# Fitting a nanobody to an SCP2 domain-containing protein

The surface this nanobody covers is made mostly of loops and neighbouring strands, with a mix of nonpolar and charged side chains. It belongs to the target, an SCP2 domain-containing protein from a Gammaproteobacteria bacterium.

Target sequence: MIKGAFKLARITSSLLMLKASLQNPFVLRQLEILLNKLINDQPQLQPHLDGLQERFLNIQVHGLNLDWHVSASGQQLFINPGLHPEGVCTIHVHTSQMPGAFIKGNQNRYINVEGDFVTALHLQGLFQNLNFKIYPLLIKTIGQIPATAVVQTATAISEHLSLMKEKVTDYAVTAMNNR

Starting nanobody (VHH), 126 residues: QVQLQESGGGLVAAGGSLRLSCAASGNVDSIFAYGWYRQAPGKERELVASISTEGITYYADSVKGRFTISRDNAKNTVYLAMASLKPEDTAVYYCAAKRKGSGGYYSRDRRRYDYWGQGTQVTVSS

Numbering runs sequentially along each chain and follows no antibody scheme. At the start, the binder's CDR1 and CDR2 loops gather around the target loop from Gly82 to Glu86, while CDR3 reaches target Val88 and Glu114.

Every structure and effect described here comes from computational prediction rather than measurement. Each variant is compared with the baseline, the best design up to that point.

## 1. Serine 50 to lysine

Changing serine 50 to lysine yields a binder predicted to grip the target far less firmly than the baseline. In CDR2, Ser50 rests against target Pro85 and hydrogen-bonds to target Glu86. Lysine might seem a good partner for glutamate, but the variant has no reliable placement on the target, perhaps because the long side chain cannot reproduce serine's close fit. Ser50 stays.

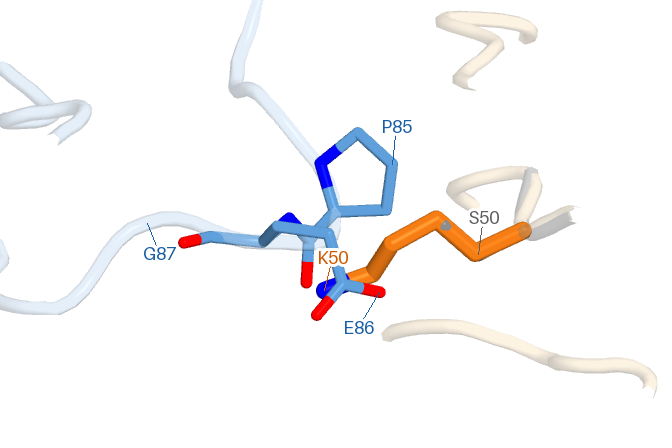
Serine 50 (gray) to lysine (orange), overlaid on the baseline pose, with target Pro85, Glu86 and Gly87 in blue. Here and below, any dashes link polar atoms that lie close in one sampled model; the text counts only contacts that most of the models share.

## 2. Serine 50 to leucine

The binder's serine 50 changes to leucine, and a large impairment of predicted binding follows. No dependable bound structure emerges. Leucine could in principle suit the nonpolar ring of target Pro85, but it adds bulk and lacks the hydroxyl that bonds to target Glu86. Either could explain the loss, and the replacement is dropped.

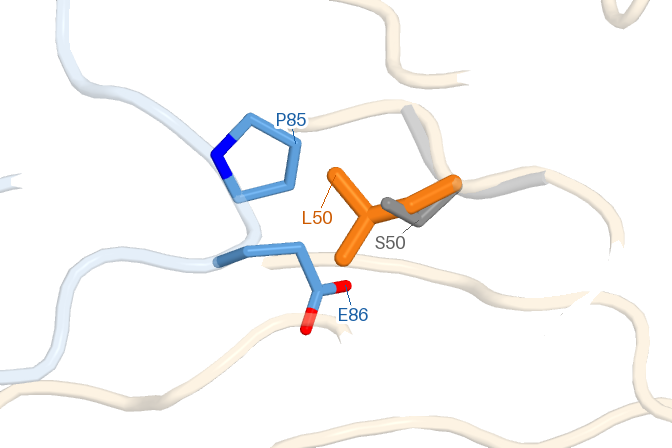
Serine 50 to leucine, overlaid on the baseline pose, beside target Pro85 and Glu86.

## 3. Phenylalanine 32 to leucine

Relative to the baseline, phenylalanine 32 to leucine greatly weakens the modelled association. Phe32, in CDR1, lies against target Leu83 and Pro85; where the leucine would sit is uncertain. Both side chains are hydrophobic, so the size or flat face of the ring probably matters here. Phe32 is retained.

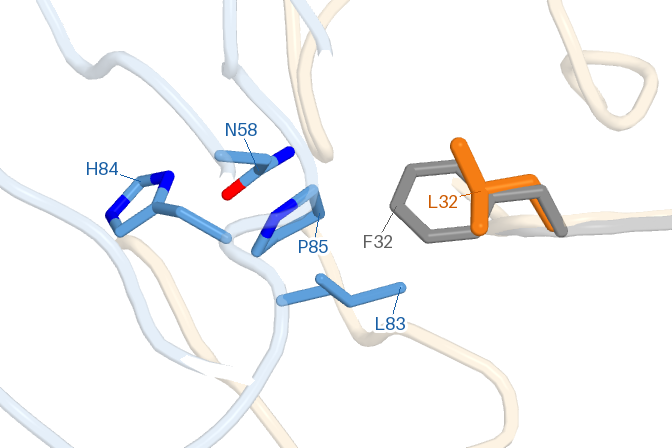
Phenylalanine 32 to leucine, overlaid on the baseline pose, near target Leu83, His84 and Pro85.

## 4. Isoleucine 56 to phenylalanine

With isoleucine 56 changed to phenylalanine, computed affinity declines steeply from the baseline. Ile56 of CDR2 fits along target Gly82, Leu83, His84 and Pro85. The variant's contacts cannot be trusted, but a larger, rigid ring may be unable to follow the loop as the branched side chain does. The baseline stands.

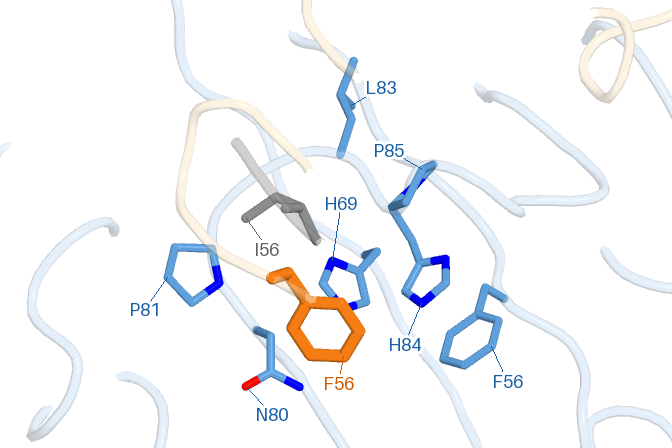
Isoleucine 56 to phenylalanine, with target residues including Phe56, Leu83, His84 and Pro85.

## 5. Serine 107 to tyrosine

Carrying serine 107 to tyrosine, the binder is expected to attach more firmly than the baseline. Ser107, in CDR3, only grazes target Gly115. Tyrosine lies against target Glu114 and Gly115, and its backbone hydrogen-bonds to the backbones of target Gly115 and Asp116.

Glycine leaves its main chain exposed, offering a surface that a ring can cover. Serine has the same backbone groups as tyrosine, so the new bonds suggest that the ring helps settle CDR3 into position. This variant becomes the baseline.

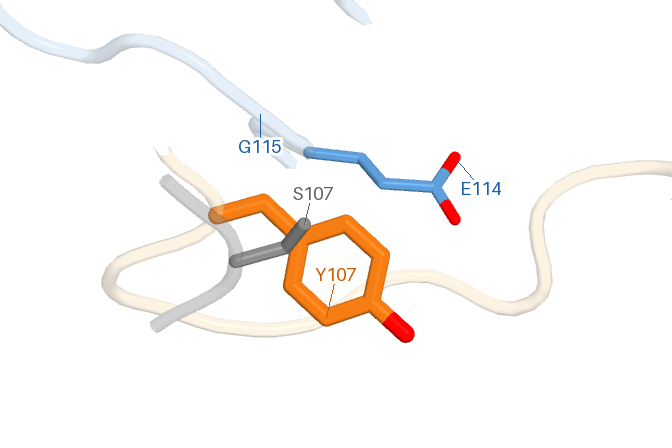
Serine 107 to tyrosine, beside target Glu114 and Gly115.

## 6. Serine 50 to arginine

The serine 50 to arginine form is predicted to grip far less tightly than the baseline. Serine's contacts with target Pro85 and Glu86 give way to an unresolved interface. Arginine often pairs well with a carboxylate, but as with lysine, opposite charge apparently cannot make up for a poor fit. Ser50 remains.

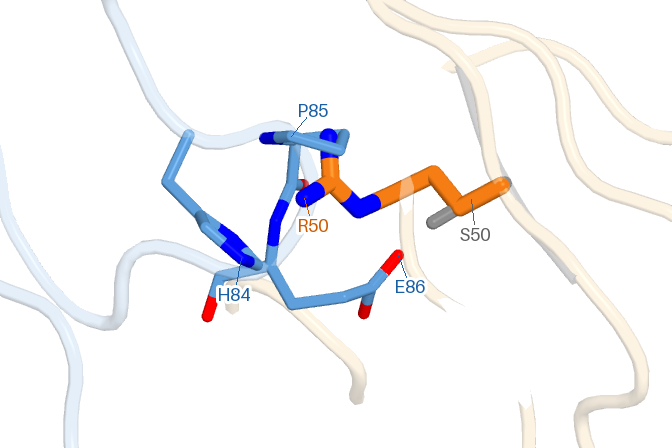
Serine 50 to arginine, overlaid on the baseline pose, near target His84, Pro85 and Glu86.

## 7. Aspartate 109 to glycine

Changing aspartate 109 to glycine yields a binder with a much weaker predicted hold than the baseline. Asp109, in CDR3, makes no consistent contact with the target, and the variant cannot be placed with confidence, so contacts do not explain the result. Glycine's backbone freedom may unsettle the loop in this sequence. The baseline is unchanged.

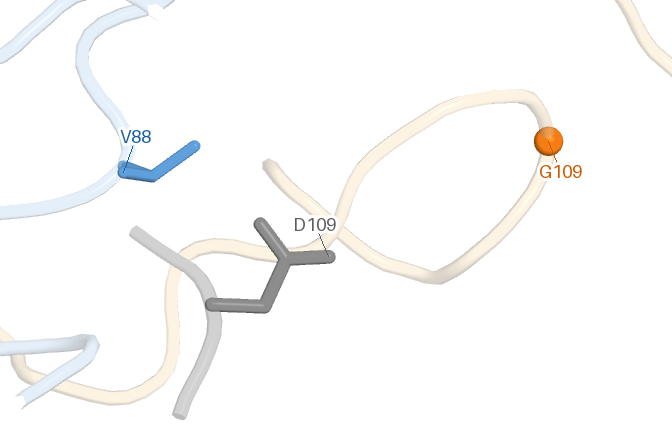
Aspartate 109 to glycine, overlaid on the baseline pose, with target Val88.

## 8. Serine 50 to alanine

The binder's serine 50 changes to alanine, and modelled binding is severely impaired. No convincing complex forms. Alanine is small enough to sit beside target Pro85 but cannot hydrogen-bond to target Glu86 through its side chain. Crowding alone therefore cannot explain the results at this position: the feature all four replacements remove, and probably the important one, is serine's hydroxyl. Ser50 is kept.

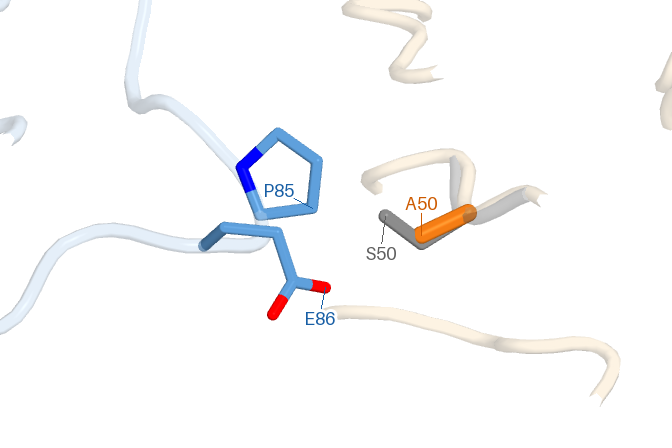
Serine 50 to alanine, overlaid on the baseline pose, beside target Pro85 and Glu86.

## 9. Tyrosine 107 to leucine

Relative to the baseline, tyrosine 107 to leucine sharply weakens the predicted association. Tyr107 covers target Glu114 and Gly115 and bonds to the target's backbone, whereas the leucine variant has no well-defined docking position. A branched hydrophobic group seems a poor substitute for a flat ring with a polar tip. Tyr107 stays.

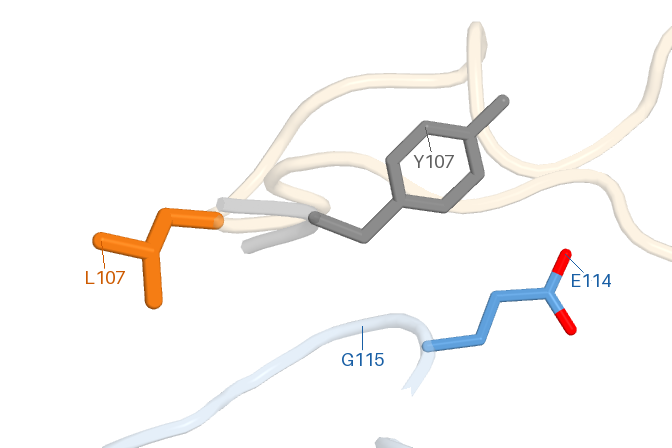
Tyrosine 107 to leucine, overlaid on the baseline pose, beside target Glu114 and Gly115.

## 10. Glycine 101 to leucine

With glycine 101 changed to leucine, computed affinity falls far below the baseline. Gly101 of CDR3 just brushes target Glu114. The variant's arrangement is uncertain, but leucine would plausibly crowd that carboxylate while offering it no hydrogen bond. The replacement is discarded.

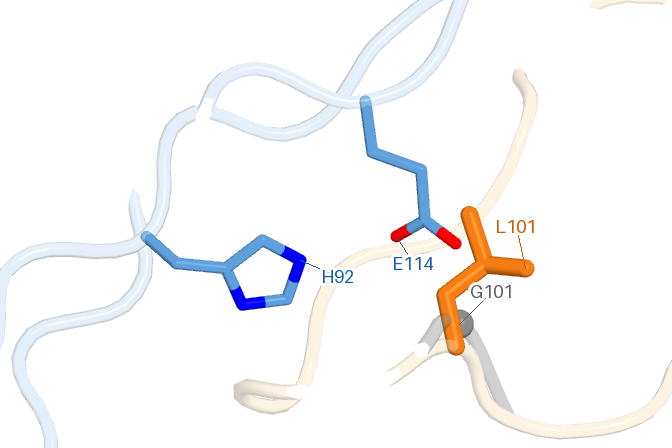
Glycine 101 to leucine, overlaid on the baseline pose, near target His92 and Glu114.

## 11. Phenylalanine 32 to asparagine

Carrying phenylalanine 32 to asparagine, the binder is expected to attach much less firmly. In this baseline, Phe32 spans target Leu83, His84 and Pro85; the variant gives no credible contacts to compare. A small polar amide probably cannot cover that patch. Together with the leucine result, this points to a need for the broad ring, which is retained.

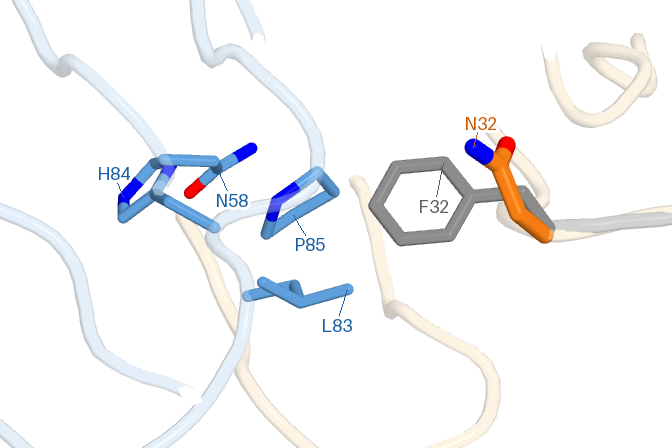
Phenylalanine 32 to asparagine, overlaid on the baseline pose, near target Leu83, His84 and Pro85.

## 12. Arginine 108 to valine

The arginine 108 to valine form is predicted to hold far less tightly than the baseline. Arg108, in CDR3, only skims target Val88, Gly115, Asp116 and Val118, and the variant finds no clear binding position. Such light contacts hardly explain the loss, though arginine may contribute through attraction to this acidic region or through loop shape. Arg108 remains.

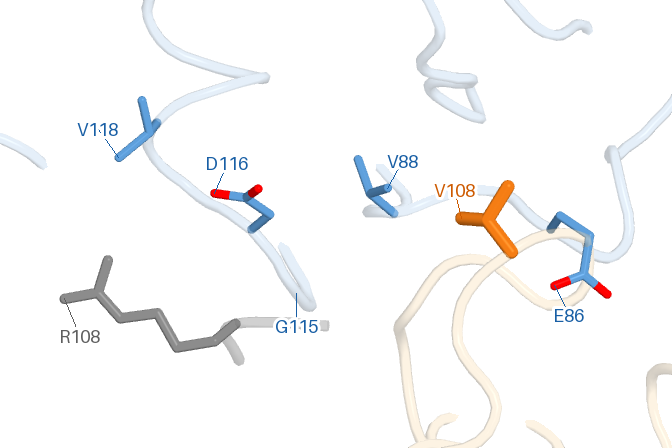
Arginine 108 to valine, overlaid on the baseline pose, with target Glu86, Val88, Gly115, Asp116 and Val118.

## 13. Glycine 101 to serine

Changing glycine 101 to serine yields a binder predicted to grip more firmly than the baseline. A glancing contact with target Glu114 becomes a hydrogen bond. Unlike leucine, serine offers the carboxylate a donor with little added bulk.

Elsewhere, binder Ser102 loses its backbone hydrogen bond to target Glu114, and binder Tyr105 leaves target Met164. The exchange appears favorable overall, and Ser101 joins Tyr107 in the baseline.

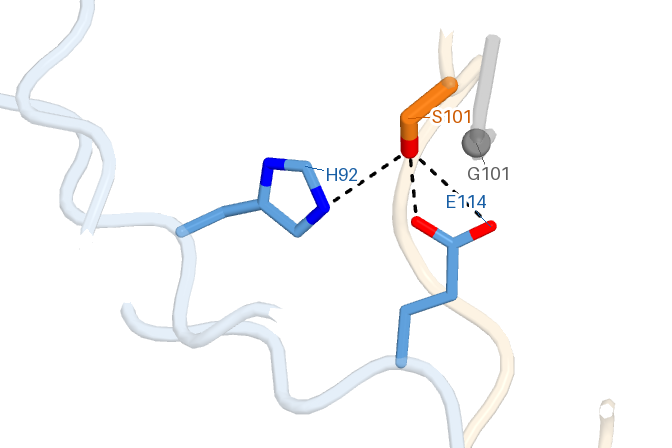
Glycine 101 to serine, near target His92 and Glu114.

## 14. Aspartate 109 to glycine

The binder, now carrying Ser101, has aspartate 109 changed to glycine, and predicted binding is enhanced. Where aspartate has no stable contact, glycine lightly touches target Val88 and Asp116. The backbone of binder Ser102 gains a hydrogen bond to target His94, and binder Tyr107 gains a hydrogen bond and renewed packing with target Glu114. Meanwhile, binder Arg110 loses its packing and salt bridge with Glu114, and binder Phe32 stops resting on target His84.

The same replacement is strongly unfavorable in variant 7, which differs only at position 101. Perhaps the loop can use flexibility at 109 once serine restrains it at 101. Gly109 is carried forward.

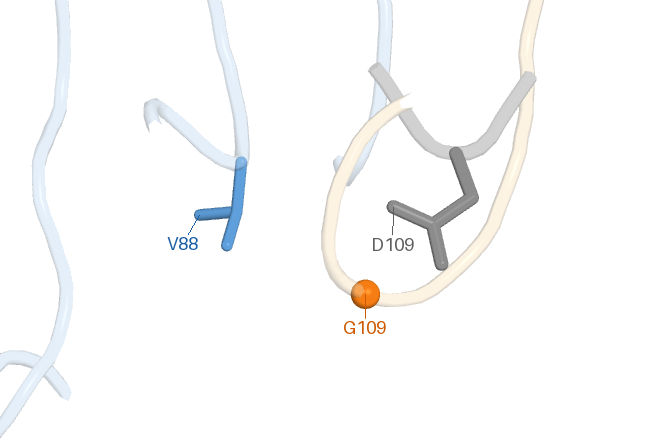
Aspartate 109 to glycine, with the previous binder overlaid on the new pose, near target Val88.

## 15. Tyrosine 107 to glutamine

Relative to the baseline, tyrosine 107 to glutamine weakens the modelled association. Glutamine keeps the backbone bonds to target Gly115 and Asp116 and still lies against Gly115. However, the packing and hydrogen bond with target Glu114 disappear, as does the bond from binder Ser102 to target His94. Backbone pairing thus survives without a ring, and tyrosine's advantage here likely comes from engaging Glu114. Tyr107 is kept.

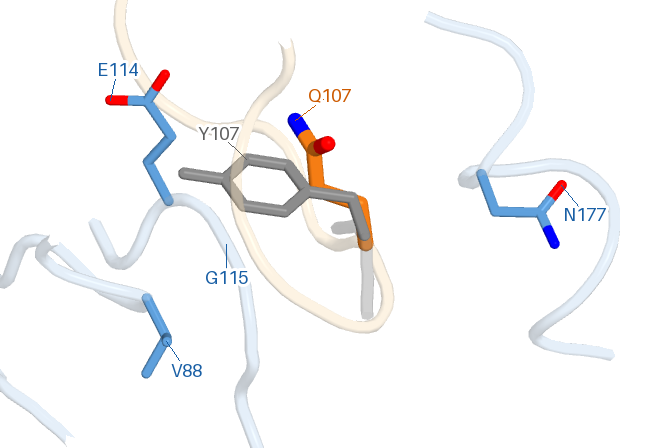
Tyrosine 107 to glutamine, with target Val88, Glu114, Gly115 and Asn177.

## The resulting design

The best design is variant 14, which combines glycine 101 to serine, serine 107 to tyrosine and aspartate 109 to glycine, all in CDR3. Its predicted binding is far better than that of the starting design, and its interface is modelled with confidence.

Final sequence: QVQLQESGGGLVAAGGSLRLSCAASGNVDSIFAYGWYRQAPGKERELVASISTEGITYYADSVKGRFTISRDNAKNTVYLAMASLKPEDTAVYYCAAKRKSSGGYYYRGRRRYDYWGQGTQVTVSS

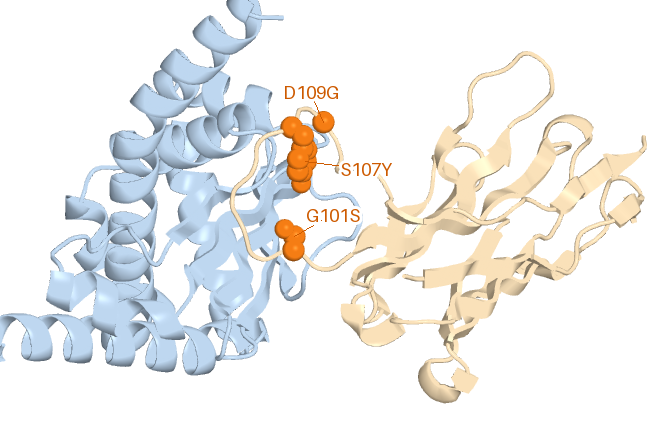
The whole final complex, with the target pale blue, the binder pale orange and the side chains that differ from the start as orange spheres.

## What this target wants from a binder

At the target loop from Gly82 to Glu86, the predictions favor keeping the binder's original fit: an aromatic ring at 32, a small hydroxyl-bearing side chain at 50 and a branched aliphatic one at 56. Binder Tyr58, Lys98 and Tyr113 also contact this loop, though no variant tests them.

Around target Glu114, Gly115 and Asp116, they favor a small hydrogen-bond donor at binder position 101, tyrosine at 107 and arginine over valine at 108. Glycine at 109 is favored only alongside Ser101.

They argue against removing the hydroxyl at 50, even for a complementary charge, and against giving up the rings at 32 and 107, adding a ring at 56, or placing hydrophobic bulk at 101.